Designing a minibinder for a bleomycin resistance protein

How does a small protein grip a stretch of beta structure? Exposed backbone groups need hydrogen-bond partners in the right geometry, while the aromatic and charged side chains around them need suitable neighbours. That is the problem posed by this site on the bleomycin resistance protein from Rhodobacterales. Every structure and outcome here comes from computation, and none from measurement.

The target sequence: MAPISFLETAPIFRSYDEAKARDFYIDWLGFEVSFEHRFAPELPLYMGVQRAGFVLHLSEHHGDATPGSTAFVRMTGIEDFHDEILARPNRNNRPGLDRMPWGLQVEVTDPFGNRIRFCE

The starting binder, 92 residues long: GSKYKLEVEVVNMELESKIEGEDYIDLSFKNSSATIRIDLNSDPEKFLLIARYGDKETYTTVNKKALPNRVMVLIRFPDGETVTEYLKLLEQ

The two are predicted to dock like this:
């Protein structure tokens, strides 16, 4: 008997601009690219990004996702993470480190309106 | 063999064969003419996955730095069908 098993979860966020996505996720948030898929150089990009066990896909394909999605991410080391992103050159967004009833939180909003709530 | 030992698990298609050469891994699938070639060595930083269906192909790259951790890769063939692969680089 083969039990039901969920192997891995990857939220898909809508992206409209590869350069802006890389600037936000790679250069500012410190994610790394895992894979990139495109039918041809001029066609929509589907890109996997990841950091420290958090896996996220960014899709320029119409219909894969709508903008304005939110992910909640439980983590450790949030004070160091907050210091890290505030110290990087692309600091036009200056998220707070806020004490919420459910923990310390840093919320970021990407260039497309998607949000990630990092919480310790 | 190859200087890369790459474990490949395919989830939503049934693998018919996995043929490994020094510079590539070729995958074929049951009840399908679709194929994938994983080009191991043309780029020092990336694997190139070439997905073929009929006379057309699509390209996916996988960042070697994301390995040896297990990496989920979504690959879309020219006809719009997709396959999910999990790749893990085994220590050489």
């Amino acid at each position: 008997m083969a039990p039901i098993s969920f192997l891995e979860t990857a939220p898909i966020f809508r992206s409209y601009d590869e350069a802006k996505a890389r600037d936000f996720y790679i250069d500012w948030l410190g994610f790394e690219v895992s894979f990139e898929h495109r039918f041809a150089p001029e066609l929509p990009l589907y890109m996997g990004v990841q950091r420290a066990g958090f896996v996220l896909h960014l899709s320029e394909h119409h219909g894969d996702a709508t903008p304005g999605s939110t992910a909640f991410v439980r983590m450790t080391g949030i004070e160091d993470f907050h210091d890290e992103i505030l110290a990087r050159p692309n600091r036009n967004n200056r998220p707070g480190l806020d004490r919420m009833p459910w923990g310390l939180q840093v919320e970021v909003t990407d260039p497309f309106g998607n949000r990630i709530r990092f919480c310790e | 063999g190859s200087k890369y030992k790459l474990e490949v698990e395919v989830v939503n298609m049934e693998l018919e064969s996995k043929i490994e050469g020094e510079d590539y891994i070729d995958l074929s699938f049951k009840n399908s003419s679709a194929t994938i070639r994983i080009d191991l060595n043309s780029d020092p930083e990336k694997f190139l996955l070439i997905a073929r269906y009929g006379d057309k192909e699509t390209y996916t790259t996988v960042n070697k730095k994301a390995l040896p951790n297990r990496v989920m890769v979504l690959i879309r063939f020219p006809d719009g069908e997709t396959v999910t692969e999990y790749l893990k680089l085994l220590e050489q």

Each mutant is made from, and compared with, the best binder so far, called the template. Target residues are marked as such, and all others belong to the binder.

1. Ala66, in the binder's helix, rests against target Ser34. Weaker or stronger: the binder with Ala66 to Phe? Prediction: neither, and the template stays. The mutant cannot be placed reliably on the target, so what the ring touches is unknown.

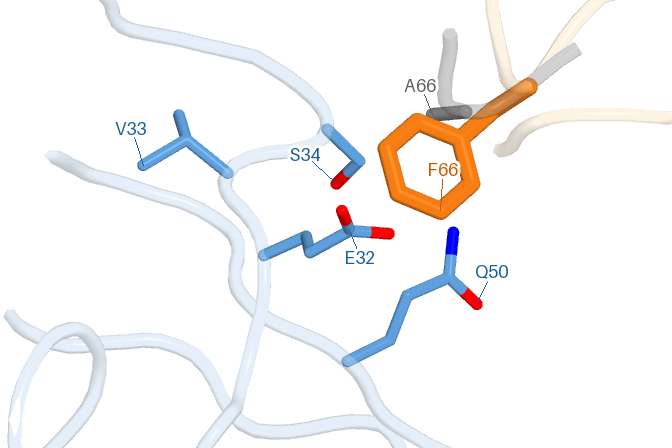
Ala66 to Phe beside target Glu32, Val33, Ser34 and Gln50, with the old side chain gray, the new one orange and target residues blue. These views use one predicted model apiece and draw its polar contacts as dashes; the text follows the consensus of the predictions, so the two can differ.

2. On strand 6, Thr61 pairs its backbone with target Glu36, and Val62 grazes target Ser34 and Phe35. Tighter or looser binding after Thr61 to Gln and Val62 to Gln? Prediction: looser, with no dependable bound structure. Both replacements remove beta-branched residues, which favor strands, so the pairing may suffer, though neither can be blamed alone.

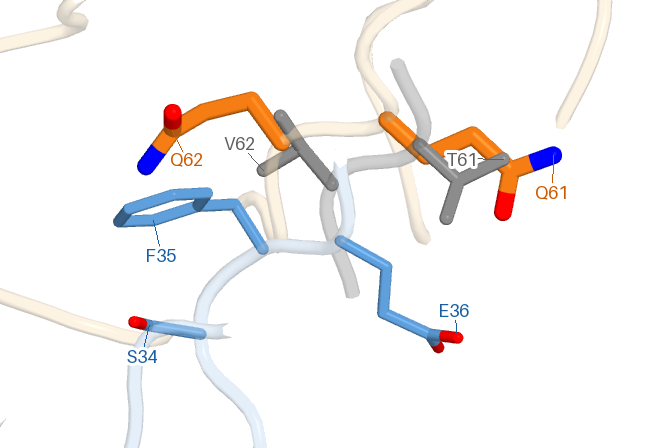
Thr61 to Gln and Val62 to Gln, with target Ser34, Phe35 and Glu36.

3. Tyr59, on the same strand, hydrogen-bonds through its backbone to target His37 and Arg38. Is binding gained or reduced with Tyr59 to Lys? Prediction: neither; it's about unchanged, and Tyr stays. The new contacts are uncertain, but lysine could offer the same backbone groups.

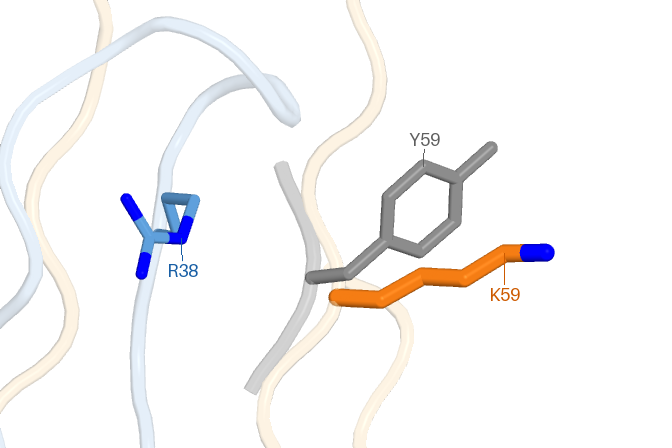
Tyr59 to Lys, with target Arg38.

4. Phe77, on strand 7, only brushes target Phe39. How would you characterise the effect of Phe77 to Leu? Prediction: unfavorable; binding suffers. No trustworthy arrangement of the complex emerges, and the old ring's faint contact does little to explain the loss.

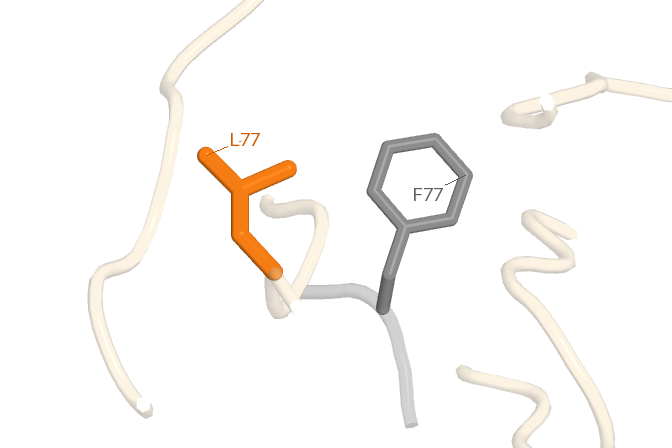
Phe77 to Leu, laid onto the template's pose, with no target residue near enough to draw.

5. Val73, also on strand 7, lies against target Phe35. Does Val73 to Ile improve binding? Prediction: no, it's roughly neutral, and Val stays. Isoleucine meets the same ring, suggesting that either branched hydrocarbon serves.

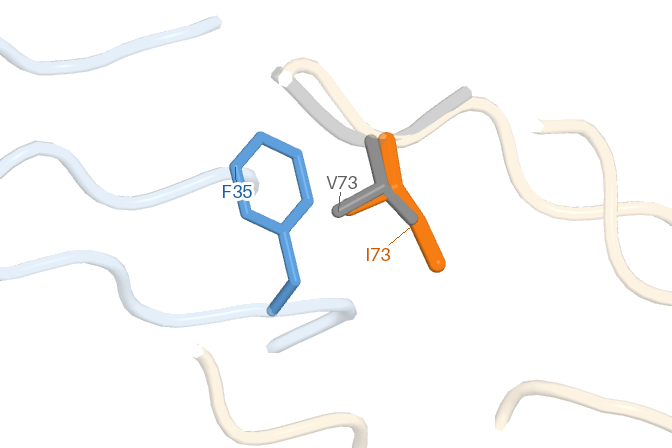
Val73 to Ile, with target Phe35.

6. Val62 makes only glancing contact with target Ser34 and Phe35. Weaker or stronger: the binder with Val62 to His? Prediction: weaker. The mutant's placement is uncertain, but a larger, more polar side chain may support strand 6 less well than valine does.

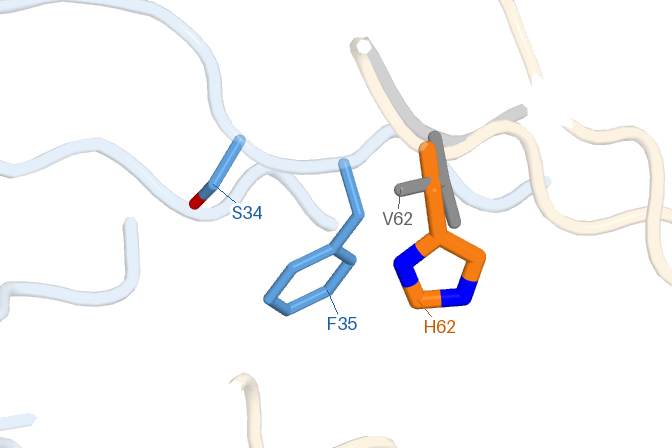
Val62 to His, with target Ser34 and Phe35.

7. Pro78, in a loop, has no consistent target contact, while Tyr86 on strand 8 leans on target Leu7 and Glu8. Tighter or looser binding after Pro78 to Phe and Tyr86 to Phe? Prediction: looser, with the bound geometry unresolved. Losing proline's rigidity could unsettle the loop, but this mutant cannot separate the two replacements.

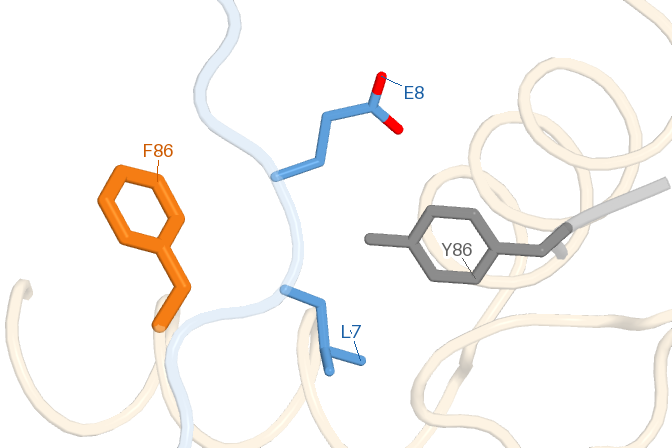
Tyr86 to Phe, laid onto the template's pose, with target Leu7 and Glu8.

8. Loop residue Glu45 makes no lasting target contact, and Tyr86 still meets target Leu7 and Glu8. Is binding gained or reduced with Glu45 to Asp and Tyr86 to Phe? Prediction: gained, and both enter the template. Asp45 finds no steady partner, Phe86 keeps the old ring's neighbours, and Leu74 now reaches target His57. Packing may have adjusted, though neither replacement earns the credit alone.

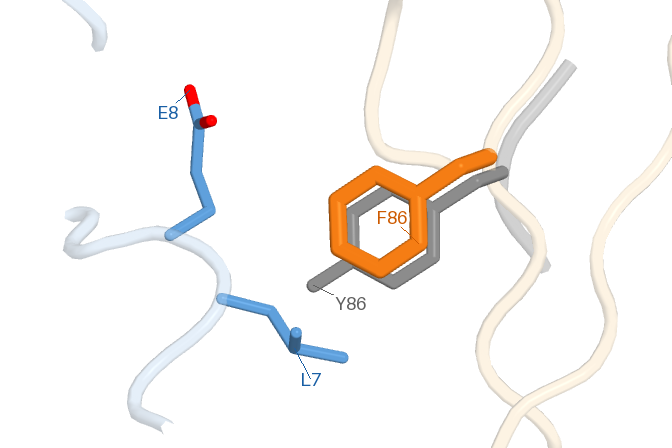
Tyr86 to Phe, with target Leu7 and Glu8.

9. Thr58, on strand 6, sits against target Phe39. How would you characterise the effect of Thr58 to Ser? Prediction: favorable; binding improves, and this becomes the template. Ser58 hydrogen-bonds to target His37 and nestles against it and target Phe39. Tyr59 recovers its backbone pairing with target Arg38 and contacts target Phe39, while the backbone of Arg76 bonds to target His37. Dropping a methyl while keeping the hydroxyl probably lets the strand settle closer.

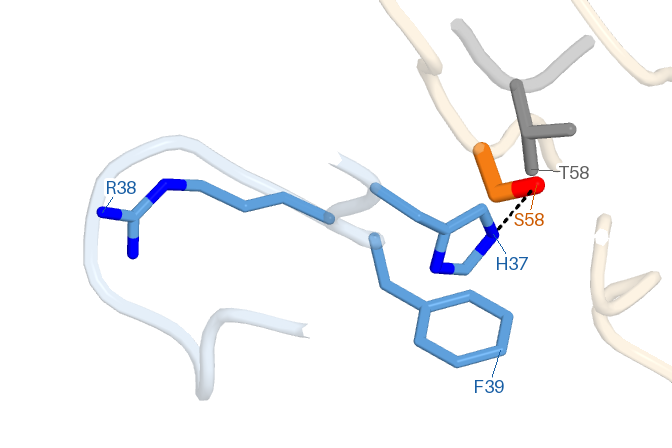
Thr58 to Ser, with target His37, Arg38 and Phe39.

10. In this template, loop residue Pro78 rests on target Phe39. Does Pro78 to Leu improve binding? Prediction: no, it makes binding far worse, and no reliable complex is found. Proline may both shape the loop and fit against the aromatic ring, which would also suit the loss in the mutant carrying Phe78.

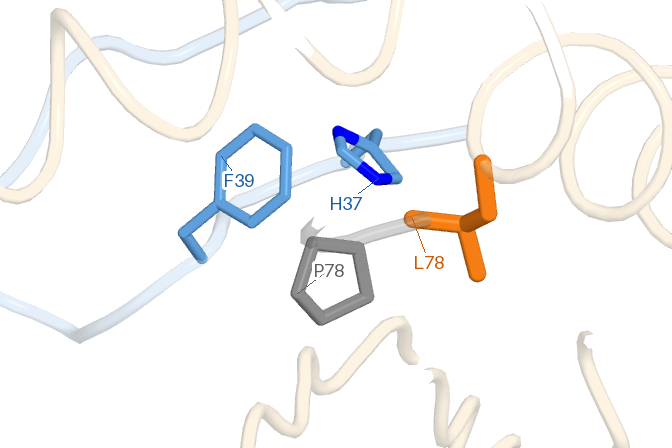
Pro78 to Leu, laid onto the template's pose, with target His37 and Phe39.

11. Pro68, in the helix, has no regular partner on the target. Weaker or stronger: the binder with Pro68 to Lys? Prediction: much stronger, and Lys68 joins the template. Lysine has no regular partner either, so contacts do not explain the gain. Relief of helix strain, or added positive charge facing a site rich in acidic residues, is a possibility.

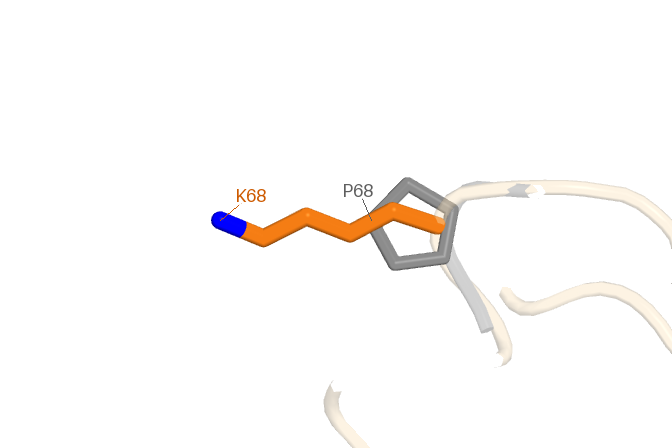
Pro68 to Lys, with no target residue near enough to draw.

12. Val62 still just skims target Ser34 and Phe35. Tighter or looser binding after Val62 to Glu? Prediction: far looser, with no credible placement. Mutants carrying Gln, His and Glu here have all lost ground, suggesting that a compact, nonpolar residue helps hold the strand in shape.

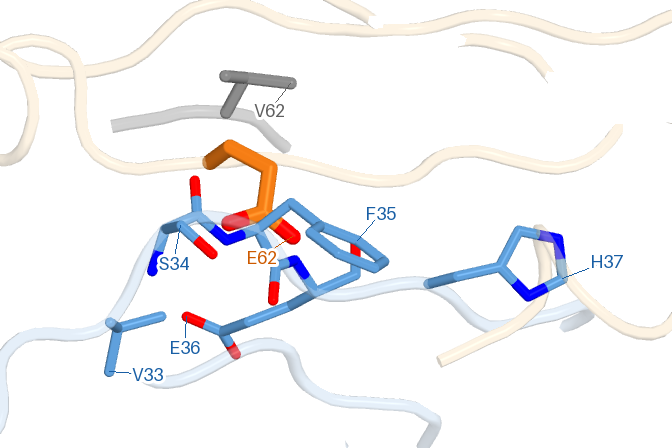
Val62 to Glu, laid onto the template's pose, with target Val33 through His37.

13. Thr60, within strand 6, fits against target Phe35 and His37. Is binding gained or reduced with Thr60 to Leu? Prediction: greatly reduced. Leu60 keeps target His37 but loses target Phe35. Tyr59 loses its backbone pairing with target Arg38, and Arg76 loses its backbone bond to target His37 and its contact with target His61. The bulkier side chain probably wedges the surfaces apart.

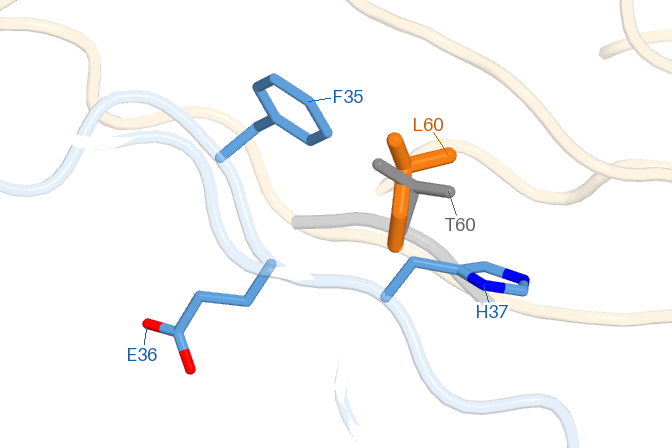
Thr60 to Leu, with target Phe35, Glu36 and His37.

14. Phe86 lies across target Leu7 and Glu8. How would you characterise the effect of Phe86 to Leu? Prediction: neutral; binding is essentially unaltered, and Phe stays. Leu86 merely grazes target Glu8, but Arg70 gains a salt bridge to that glutamate, perhaps offsetting the lost packing.

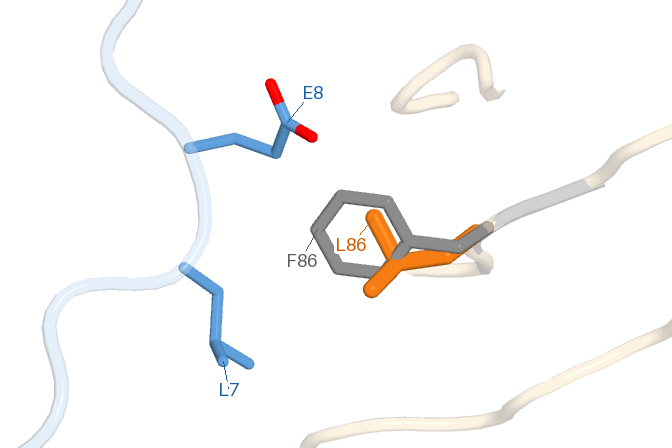
Phe86 to Leu, with target Leu7 and Glu8.

15. Phe77 remains in faint contact with target Phe39. Does Phe77 to Leu improve binding on the present template? Prediction: yes, and Leu77 is carried forward. Its contact is just as faint, and Thr60 loses its packing with target His37, so the contacts offer no explanation. The same replacement was unfavorable in mutant 4, which suggests that its effect depends on the replacements adopted since.

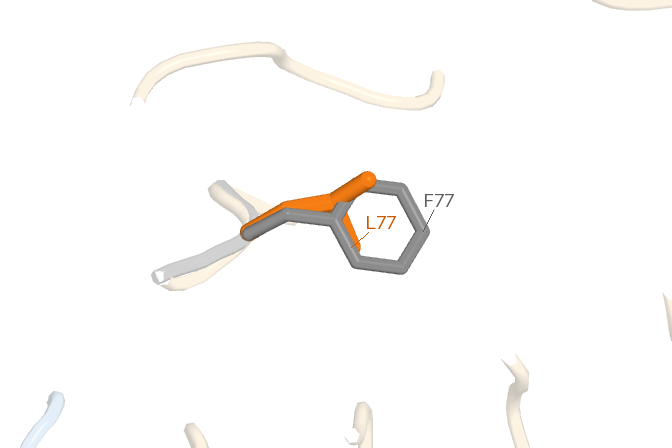
Phe77 to Leu, with no target residue near enough to draw.

16. Ala66 still sits against target Ser34. Weaker or stronger: the binder with Ala66 to Leu? Prediction: neither, and Ala stays. Leu66 spreads over target Glu32, Ser34 and Gln50, while Tyr59 loses contact with target Phe39. As Phe brought no gain either, hydrophobic bulk probably earns little on this polar patch.

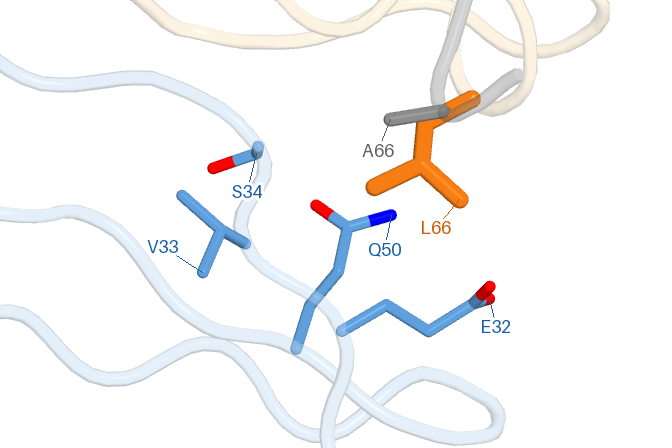
Ala66 to Leu, with target Glu32, Val33, Ser34 and Gln50.

17. Tyr59 pairs its backbone with target Arg38 and leans on target Phe39. Tighter or looser binding after Tyr59 to Ile? Prediction: looser. Ile59 only brushes target Glu36, His37 and Arg38, and Arg76 loses contact with target His61, although Thr60 regains target His37. Since Lys was tolerated on an earlier template, the trouble may be branching next to the backbone more than loss of the ring.

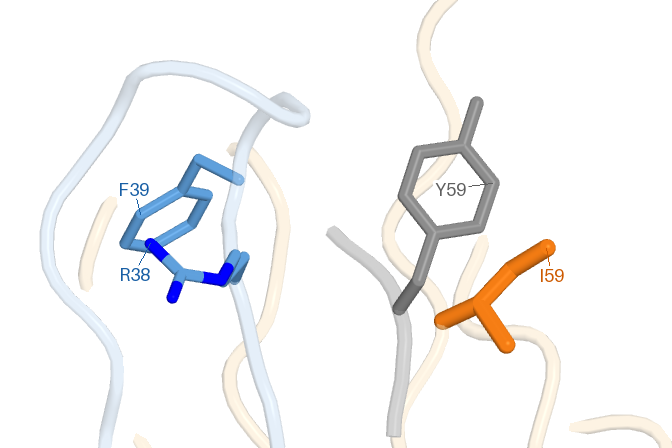
Tyr59 to Ile, with target Arg38 and Phe39.

The best design overall is mutant 15, which carries Glu45 to Asp, Thr58 to Ser, Pro68 to Lys, Phe77 to Leu and Tyr86 to Phe. It is predicted to bind far better than the starting binder, and its interface is modelled with confidence.

Its sequence: GSKYKLEVEVVNMELESKIEGEDYIDLSFKNSSATIRIDLNSDPDKFLLIARYGDKESYTTVNKKALKNRVMVLIRLPDGETVTEFLKLLEQ

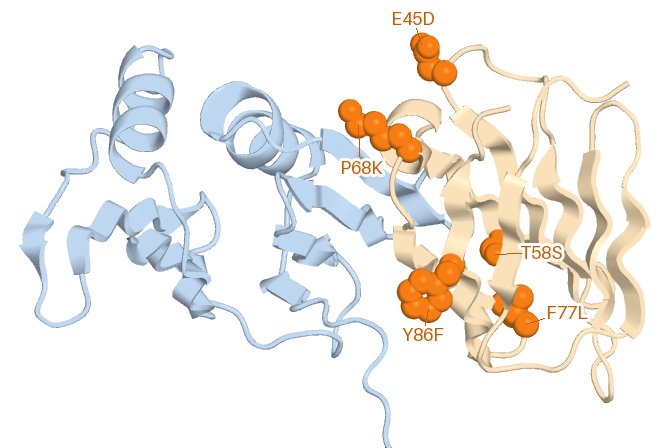
The whole final complex, with the target pale blue, the binder pale orange and the side chains that differ from the start as orange spheres.

What, then, does this target want? The predictions favor a closely fitted strand, with Tyr59, Thr61 and Asn63 pairing backbone to backbone with target Arg38, Glu36 and Ser34 respectively. They prefer small side chains facing the target's rings: serine at 58, hydrogen-bonded to target His37, and threonine over leucine at 60, against target Phe35.

Around that strand, the favored model has nonpolar packing and complementary charge. Val73 and Leu74 cover target Phe35, Leu74 also meets target Tyr46 and His57, and Phe86 lies on target Leu7 and Glu8. Lys46 forms a salt bridge with target Glu36, and Arg76 forms one with target Asp64 while lying against target His37, Phe39 and His61. The roles of Lys46, Asn63, Leu74 and Arg76 rest on the model alone, since no mutant replaces them.

The predictions also favor valine at 62, proline at 78 and lysine over proline at 68, with leucine at 77 helping only in the later template. They show no benefit from extra bulk at 66 or 73, and they argue against larger polar residues at 62, leucine at 60, isoleucine at 59 and bulky substitutes for Pro78.